# Reshaping a minibinder against a Pseudomonas TIGR04255 family protein

The surface our binder covered on this Pseudomonas TIGR04255 family protein was mostly β-sheet, with exposed strand edges and a mix of greasy and polar side chains. Every structure and binding outcome here was computed, and nothing was measured.

The target: MSAETKLKYQVALFGDFSHVTPDEETLKKCIENFFTLGFMPTPLQEFNGQTSKVEARLGFQSIRNGIVVNILSNRMDIFCNPFPGSNAAGLSLRDFTNESNKIIAKIISVFSLNVRRAGYVTETFLKPLDDAGLEKVKGLMLNSTFNPTGGLTPKEWSVRLVSPVVMERIGSPVNLITNFARSEVQMGDQSGQKEFTTIHVTIDVNMPMEKASFTMDSALIEDFIENSLALQNTVLTNVREIAYG

The 93-residue starting minibinder: MKRYRIRLKGTDIEISNELPEDLLADNASITVYYDREDGKPVPRHAIRVNLFAPPPAWVRIKGKKPPDPDDPDSTRAGTYSRVNPDDVEIEEI

Modelled complex:
């Protein structure tokens, strides 16, 4: 009996974080403030493809689970890849959210960050589907009576929806971006590999490009993340009913 | 002093042109981002030296290209645990 494969959980925060560099004073702060949360500082290099510049940056790696943090000049990402056999295997989306809120609040406080925009992304592979299951999902998502190729079976298709969502505290619509794609998946480890076909579900809840005057404190970020988790769960529940129901 | 051009296979995404040899070690991870400036894509990535070697397990979509830089999904990141020689093209310069 096959299971869903959780590929990625990710929170993205945007702003000017260029003052966060791995000098000795900063590294002391990291050890003093983040070790009790189970995070250790890790060196990063940021490459800018426009300027070809490489800059030293700061990251964190959890010693408890597979969560990592990258702090770049213009964004910070908290993420993990919770698929079987990974460092984050078995980490639930709820636990990822709880850990993200904790580390974000601490990072913002320690480094006095000004966050202007946020995003929350998950990627999931549904259970492996046979040809009949794939055709069922395609028919429900793409209207089974519309057949412009005269009955040819496509080996690639996707549906992308962008739905505005009101979040009371944000004051402007947030994007709920959902993508559902027929995908061929490979996975493996030291003992071998396997392939299967399924639906790749990408759910990206994000604020549109920032305005110059907008600022998020850690409480507003947590509110965004919690509302985003609720949207993530709603979409996944609905997709599972389509695919498995 | 050796210098390398490292590019993700099947893309125009350049990872580095001066990457030190020790960042090609098994415990390095690369995260690729797509930023935009003045409507143009600006590829950006981070290379992290992990505290622990990643486990050997992996998952990928067969034949998938990186996200389109003009796609609203550009807030997503593609993360590659370990610099796998099969995923990159390496050229000494």
């Amino acid at each position: 009996m096959s299971a869903e494969t959780k590929l990625k959980y990710q929170v993205a925060l945007f702003g000017d974080f260029s003052h966060v560099t791995p000098d000795e004073e900063t590294l002391k702060k990291c050890i003093e403030n983040f070790f009790t949360l189970g995070f250790m500082p890790t060196p990063l290099q940021e490459f800018n493809g426009q300027t070809s510049k490489v800059e030293a940056r700061l990251g964190f790696q959890s010693i408890r689970n597979g969560i990592v943090v990258n702090i770049l000049s213009n964004r910070m990402d908290i993420f993990c890849n919770p698929f079987p056999g990974s460092n984050a295997a078995g980490l639930s989306l709820r636990d990822f959210t709880n850990e993200s809120n904790k580390i974000i609040a601490k990072i913002i406080s320690v480094f006095s960050l000004n966050v202007r925009r946020a995003g929350y992304v998950t990627e999931t592979f549904l259970k492996p589907l046979d040809d009949a299951g794939l055709e069922k999902v395609k028919g429900l998502m793409l209207n089974s009576t519309f057949n412009p190729t005269g009955g040819l079976t496509p080996k690639e298709w996707s549906v992308r929806l962008v739905s505005p969502v009101v979040m009371e505290r944000i004051g402007s619509p947030v994007n709920l971006i959902t993508n559902f794609a027929r995908s061929e998946v490979q996975m493996g480890d030291q003992s071998g590999q396997k392939e299967f076909t399924t639906i790749h579900v990408t759910i990206d809840v994000n604020m549109p490009m920032e305005k110059a005057s907008f600022t998020m404190d850690s409480a507003l970020i947590e509110d965004f993340i919690e509302n985003s988790l609720a949207l993530q769960n709603t979409v996944l529940t609905n997709v599972r009913e389509i695919a498995y129901g | 002093m050796k210098r390398y051009r490292i590019r993700l296979k099947g893309t125009d995404i350049e990872i580095s042109n001066e990457l030190p040899e020790d960042l090609l070690a098994d415990n390095a991870s690369i995260t690729v981002y797509y930023d935009r400036e003045d409507g143009k894509p600006v590829p950006r990535h981070a290379i992290r030296v992990n505290l622990f070697a990643p486990p050997p397990a992996w998952v990928r979509i067969k034949g998938k290209k990186p996200p389109d830089p003009d796609d609203p999904d550009s807030t997503r990141a593609g993360t590659y645990s370990r610099v796998n020689p099969d995923d990159v093209e390496i050229e000494e310069i």

One binder strand paired with the target's P43–G49 edge, and another with its E184–G188 edge. Between these edges lay target residues such as N70, L72, R75 and F125. All swaps were on the binder, each set made on the best design so far, the incumbent.

## E37G/R48Y/V59T

E37G/R48Y/V59T sent predicted binding far down. Binder V59 had nestled among target L7, F83, F125 and M187, where threonine's hydroxyl might be unwelcome. Binder R48 had hydrogen-bonded to target N70, while E37 only grazed the target. No reliable pose emerged, so the damage could not be traced to one swap.

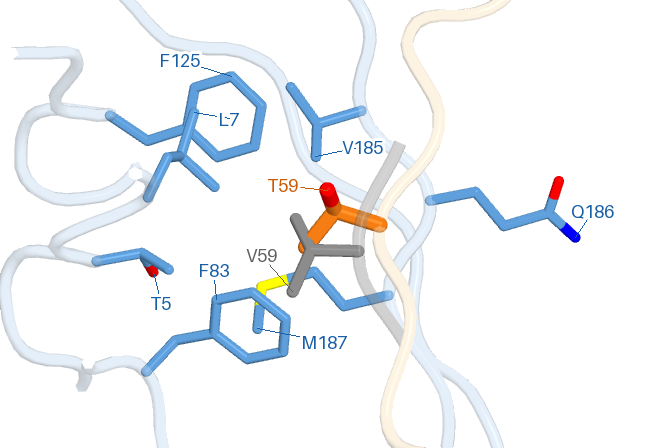
V59T beside target L7, F83, F125 and M187, with the old side chain gray, the new one orange and target residues blue. Dashes in these pictures mark polar contacts in a single prediction; the text goes by what most predictions agree on, which may be fewer bonds.

## R48K/L51Y

When R48K/L51Y was introduced, predicted binding weakened, and the model found no dependable placement. Binder R48 had lain across target T42, L44 and V68, and L51 against target M40, T42 and Q61. Lysine might have missed arginine's hydrogen bond, or tyrosine might have been too bulky.

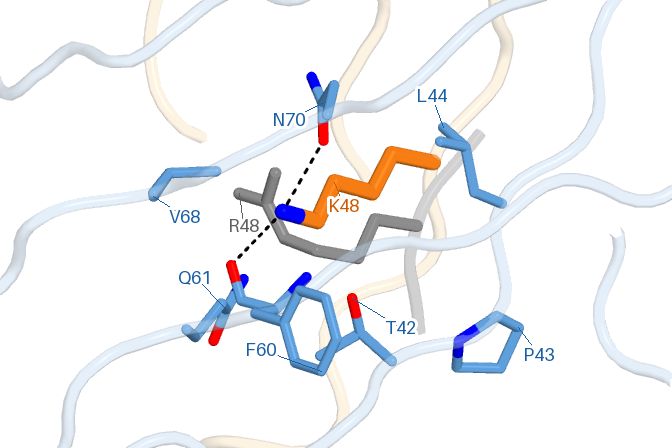
R48K near target T42, L44, V68 and N70.

## K62R/P72A

Judged against the incumbent, K62R/P72A conferred essentially no change in predicted binding. Arginine kept the backbone pairing with target E184 but lost lysine's salt bridge to target E195, suggesting that this bridge was dispensable. Binder position 72 made no lasting contact either way. The starting design stayed.

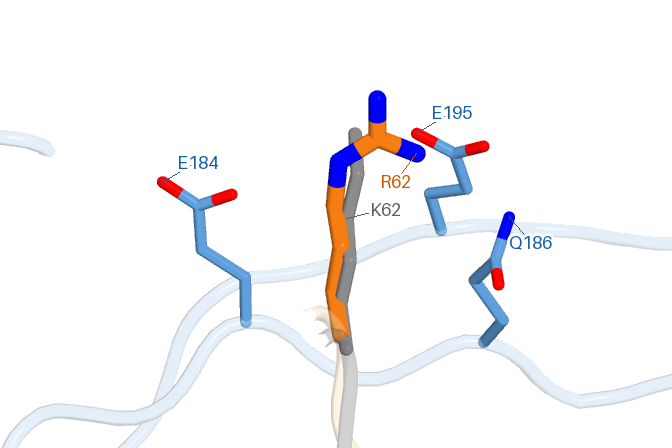
K62R with target E184, Q186 and E195.

## Y33E/N50H/R60A

Owing to Y33E/N50H/R60A, the modelled complex weakened greatly and had no trustworthy pose. Binder Y33 had rested on target L72, R75 and D77, so glutamate would have replaced a broad ring with a charge near an aspartate. Alanine could not make R60's side-chain hydrogen bond to target Q186, and binder N50 had only brushed target Q61.

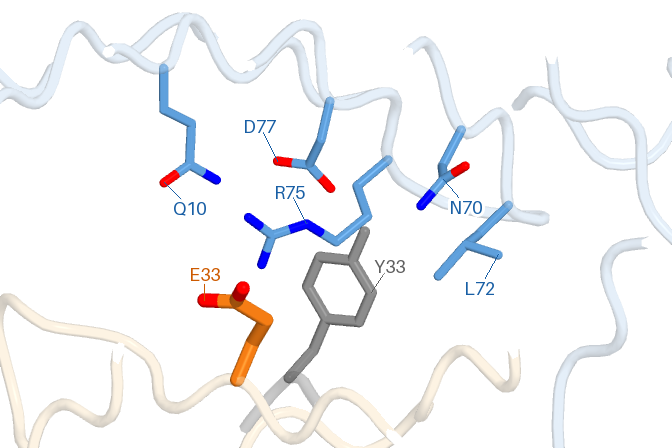
Y33E near target N70, L72, R75 and D77.

## I13D/R48Q/A57T

With I13D/R48Q/A57T, predicted binding fell steeply, again without a credible pose. Binder I13 had no persistent target contact, so any harm from aspartate may have come through the binder's own fold. Glutamine shortened the side chain facing target N70, and threonine added bulk beside target G85. Their effects could not be separated.

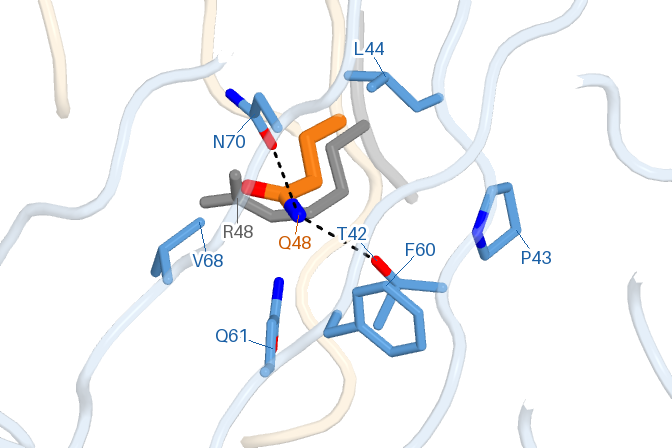
R48Q near target T42, L44, V68 and N70.

## H45I/R60K

When H45I/R60K went in, predicted binding improved. Binder I45 retained the backbone pairing with target F47, and K60 retained that with target Q186, trading a side-chain hydrogen bond for packing. Binder I15 and N17 newly reached target F47 and S52, while Y33 moved its hydrogen bond from target N70 to E46. Isoleucine's preference for strands may have helped, though neither swap was tested alone. This design became the incumbent.

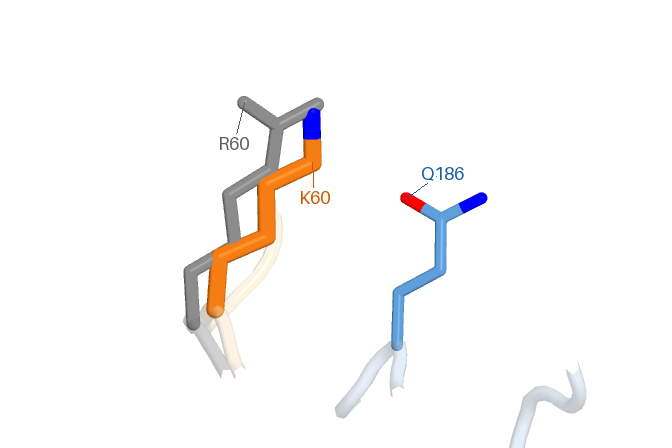
R60K beside target Q186.

## E37D/I45E/S81T

Against that incumbent, E37D/I45E/S81T conferred greatly diminished predicted binding, leaving the pose uncertain. Binder positions 37 and 81 had made little or no contact. That cast suspicion on I45E, which put a charged, weaker strand former opposite the target's aromatic F47.

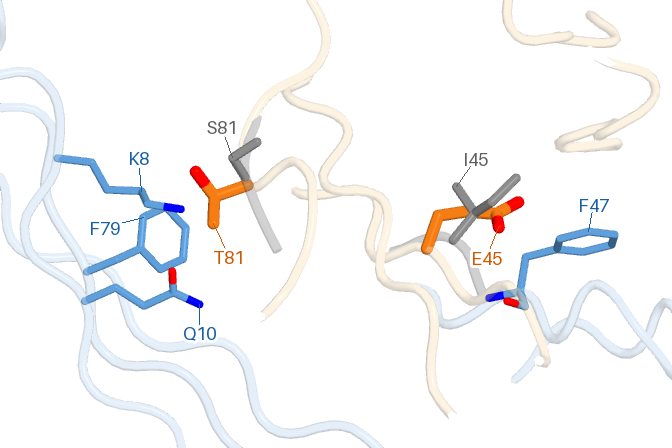
I45E and S81T with target K8, Q10, F47 and F79.

## R48Q/L51D/A77S

Owing to R48Q/L51D/A77S, the modelled complex weakened sharply. Binder Q48 still hydrogen-bonded to target N70, and S77 found target D204. Aspartate at binder position 51, however, lost leucine's packing on target M40, T42 and Q61, along with the backbone bond to Q61. Losing that greasy anchor seemed the likeliest cause.

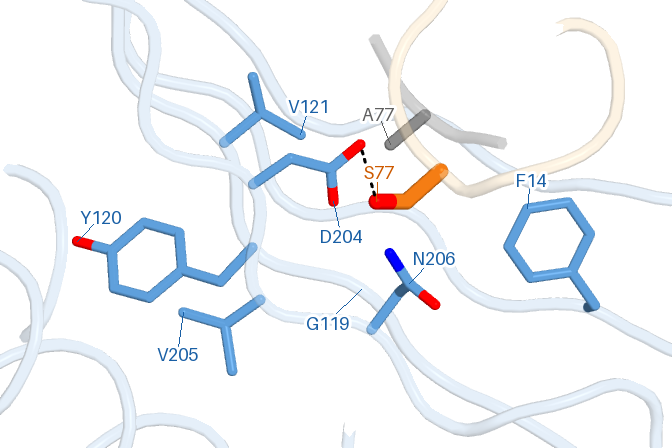
A77S among target F14, G119, V121 and D204.

## L19I/R44K

L19I/R44K left predicted binding about flat. Isoleucine touched target F47 as leucine had, and lysine preserved arginine's salt bridge to target E46 and hydrogen bond to target S73. Elsewhere, binder I15 gained contact with target G49 and Y80 lost some of its own. These conservative swaps were not kept.

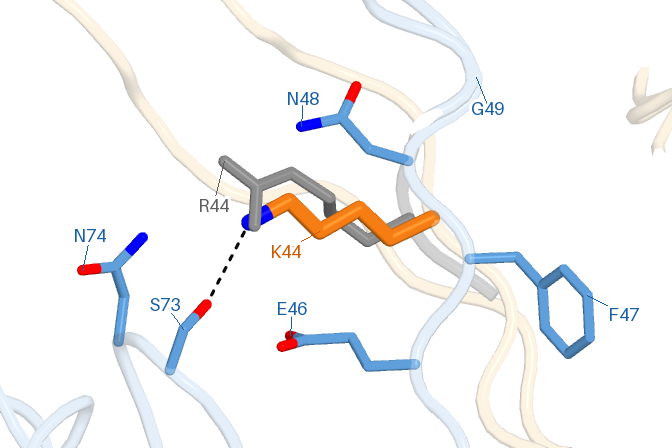
R44K with target E46, N48 and S73.

## T31Y/R48Q/W58I

When T31Y/R48Q/W58I was introduced, predicted binding rose. Binder Y31 reached target F79, an aromatic partner that threonine had not engaged. Binder Q48 hydrogen-bonded to target T42 as well as N70 and leaned on target L44, so glutamine could be accommodated despite the earlier designs. Binder I58 gave up most of tryptophan's contact with target Q186–G188, which was apparently expendable. All three swaps were carried forward, with the credit undivided.

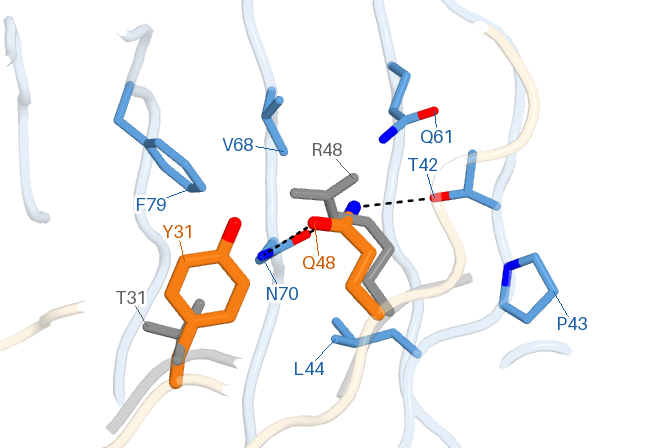
R48Q and T31Y with target T42, L44, N70 and F79.

## L23Y/I47E/K60N

Judged against the new incumbent, L23Y/I47E/K60N conferred much poorer predicted binding and no convincing pose. Binder I47 had paired with target Q45 and rested on target F47, a setting that probably suited glutamate badly. Tyrosine enlarged binder L23's side chain beside target Q45, and asparagine, a poor strand former, may have unsettled the pairing with target Q186.

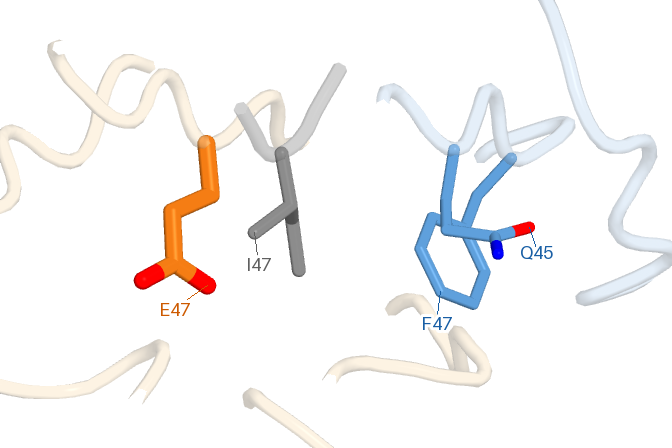
I47E laid onto the earlier design's pose, beside target Q45 and F47.

## R44D/V59I/K60E

Owing to R44D/V59I/K60E, the predicted complex weakened severely, and its geometry was unreliable. Aspartate at binder position 44 would have faced the target's acidic E46, and glutamate at 60 would have sat near its E184. Charge repulsion was plausible, although isoleucine might also have crowded V59's niche among target L7, F125 and M187.

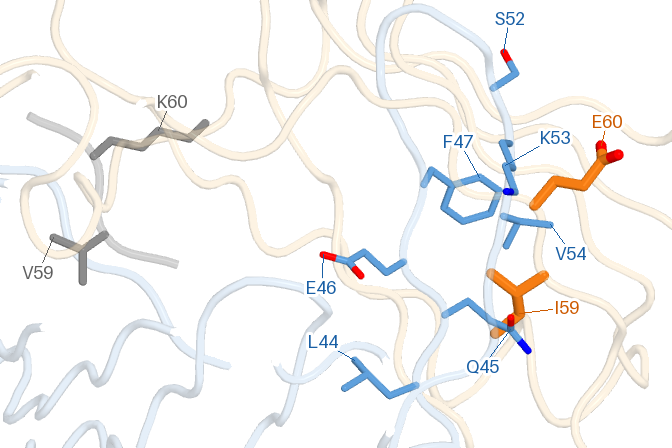
V59I and K60E laid onto the earlier design's pose, with target L44–F47 and S52–V54 drawn.

## L19F/I58K/K62E

L19F/I58K/K62E drove predicted binding far down. Binder F19 still met target F47, and K58 restored a backbone bond to target G188. Binder E62 kept its backbone pairing and gained a hydrogen bond to target Q186, but lost lysine's salt bridge to target E184. Since arginine had been tolerated here, placing an acid beside an acid may have mattered more than losing the bridge.

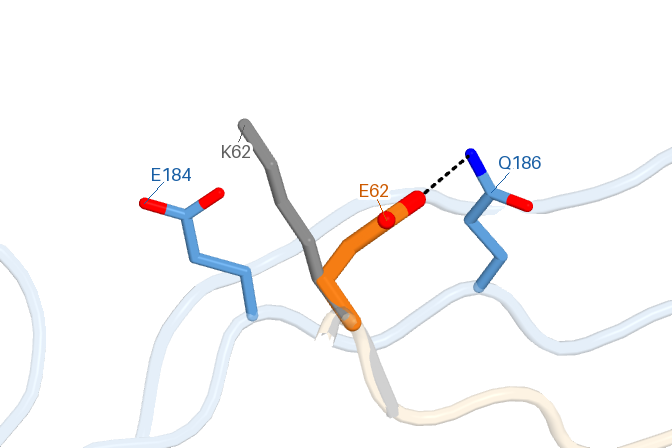
K62E beside target E184 and Q186.

## V49T/G78I

When V49T/G78I went in, predicted binding weakened greatly. Binder T49 kept valine's pairing and packing with target P43, while I78 added contacts with target F14, G119, V121 and N206. These contacts did not explain the drop. Perhaps the binder's loop needed glycine's flexibility, or threonine was too polar for its site.

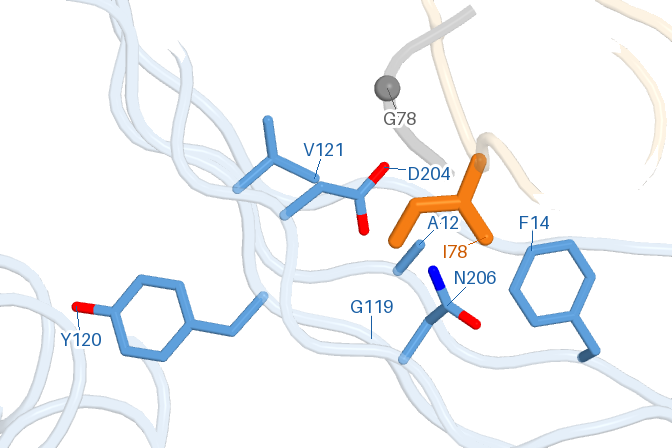
G78I among target F14, G119, V121, D204 and N206.

## I15V/L19I/R44K

Compared with the incumbent, I15V/L19I/R44K conferred improved predicted binding. Binder V15 stayed on target F47 and S52 while releasing G49, and I19 stayed on F47. Binder K44 made a salt bridge to target E46 and a hydrogen bond to target S73, both of which arginine had by then lost. L19I/R44K had been neutral earlier, but the background had changed too, so I15V could not take sole credit. All three swaps were kept.

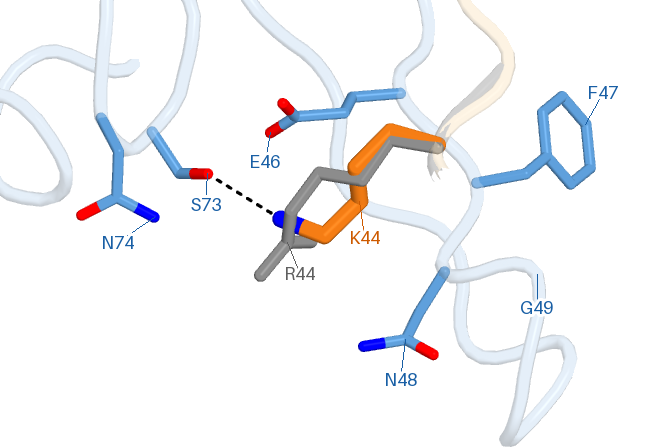
R44K beside target E46, N48 and S73.

## Y33N/A53L/A77V

Owing to Y33N/A53L/A77V, the modelled complex became much weaker. Binder N33 hydrogen-bonded to target R75 but lost tyrosine's packing on target E46, L72 and R75. Binder V77 lost alanine's backbone bonds to target Q10 and R75, finding target N206 instead. Those losses may have outweighed binder L53's new contacts with target Q61 and G66.

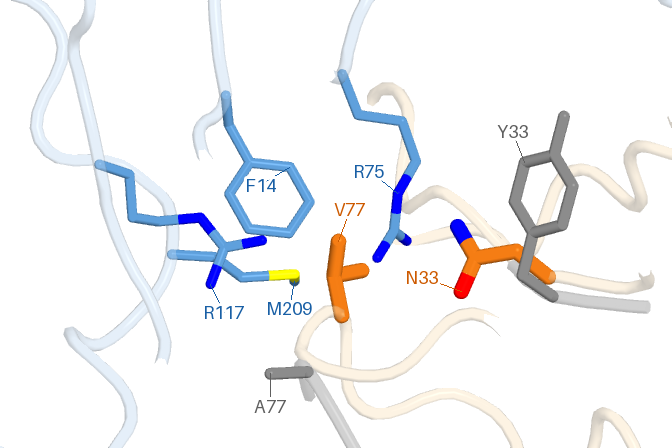
A77V and Y33N, with the old binder laid onto the new pose, near target F14, R75, R117 and M209.

## The complex as a whole

The best design carried I15V/L19I/T31Y/R44K/H45I/R48Q/W58I/R60K. It was predicted to bind far better than the start, and its interface was modelled with confidence.

Its sequence: MKRYRIRLKGTDIEVSNEIPEDLLADNASIYVYYDREDGKPVPKIAIQVNLFAPPPAIVKIKGKKPPDPDDPDSTRAGTYSRVNPDDVEIEEI

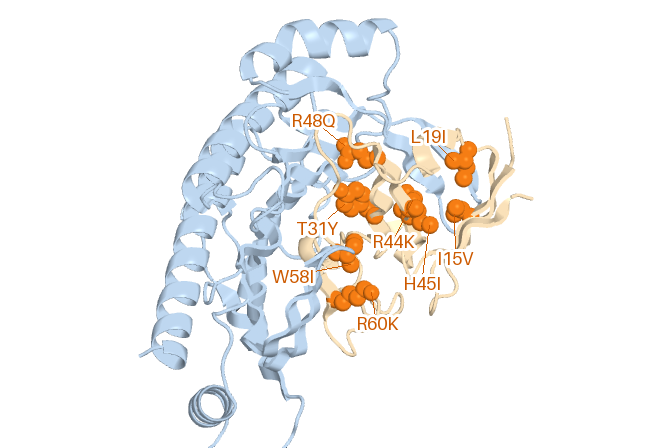
The whole final complex, target pale blue and binder pale orange, with side chains that differ from the start as orange spheres.

## What this target wanted

The predictions favored backbone pairing along both target edges: binder 43, 45, 47 and 49 against target G49, F47, Q45 and P43, and binder 60 and 62 against target Q186 and E184.

Around that frame, they favored aliphatic side chains at binder 15, 19, 45 and 47 near target F47, leucine at 51 beside target T42, and valine at 59 against target L7, F125 and M187. Tyrosines suited binder 31, on target F79, and 33, on target L72 and R75. Glutamine at binder 48 offered hydrogen bonds to target T42 and N70. Basic side chains suited binder 44, facing target E46, and 60 and 62, near target E184.

The predictions disfavored designs with acids at binder 44, 45, 47, 51, 60 or 62, without the ring at 33, or with branched side chains at 77 or 78. Because swaps always came in groups, each of these preferences remained an inference.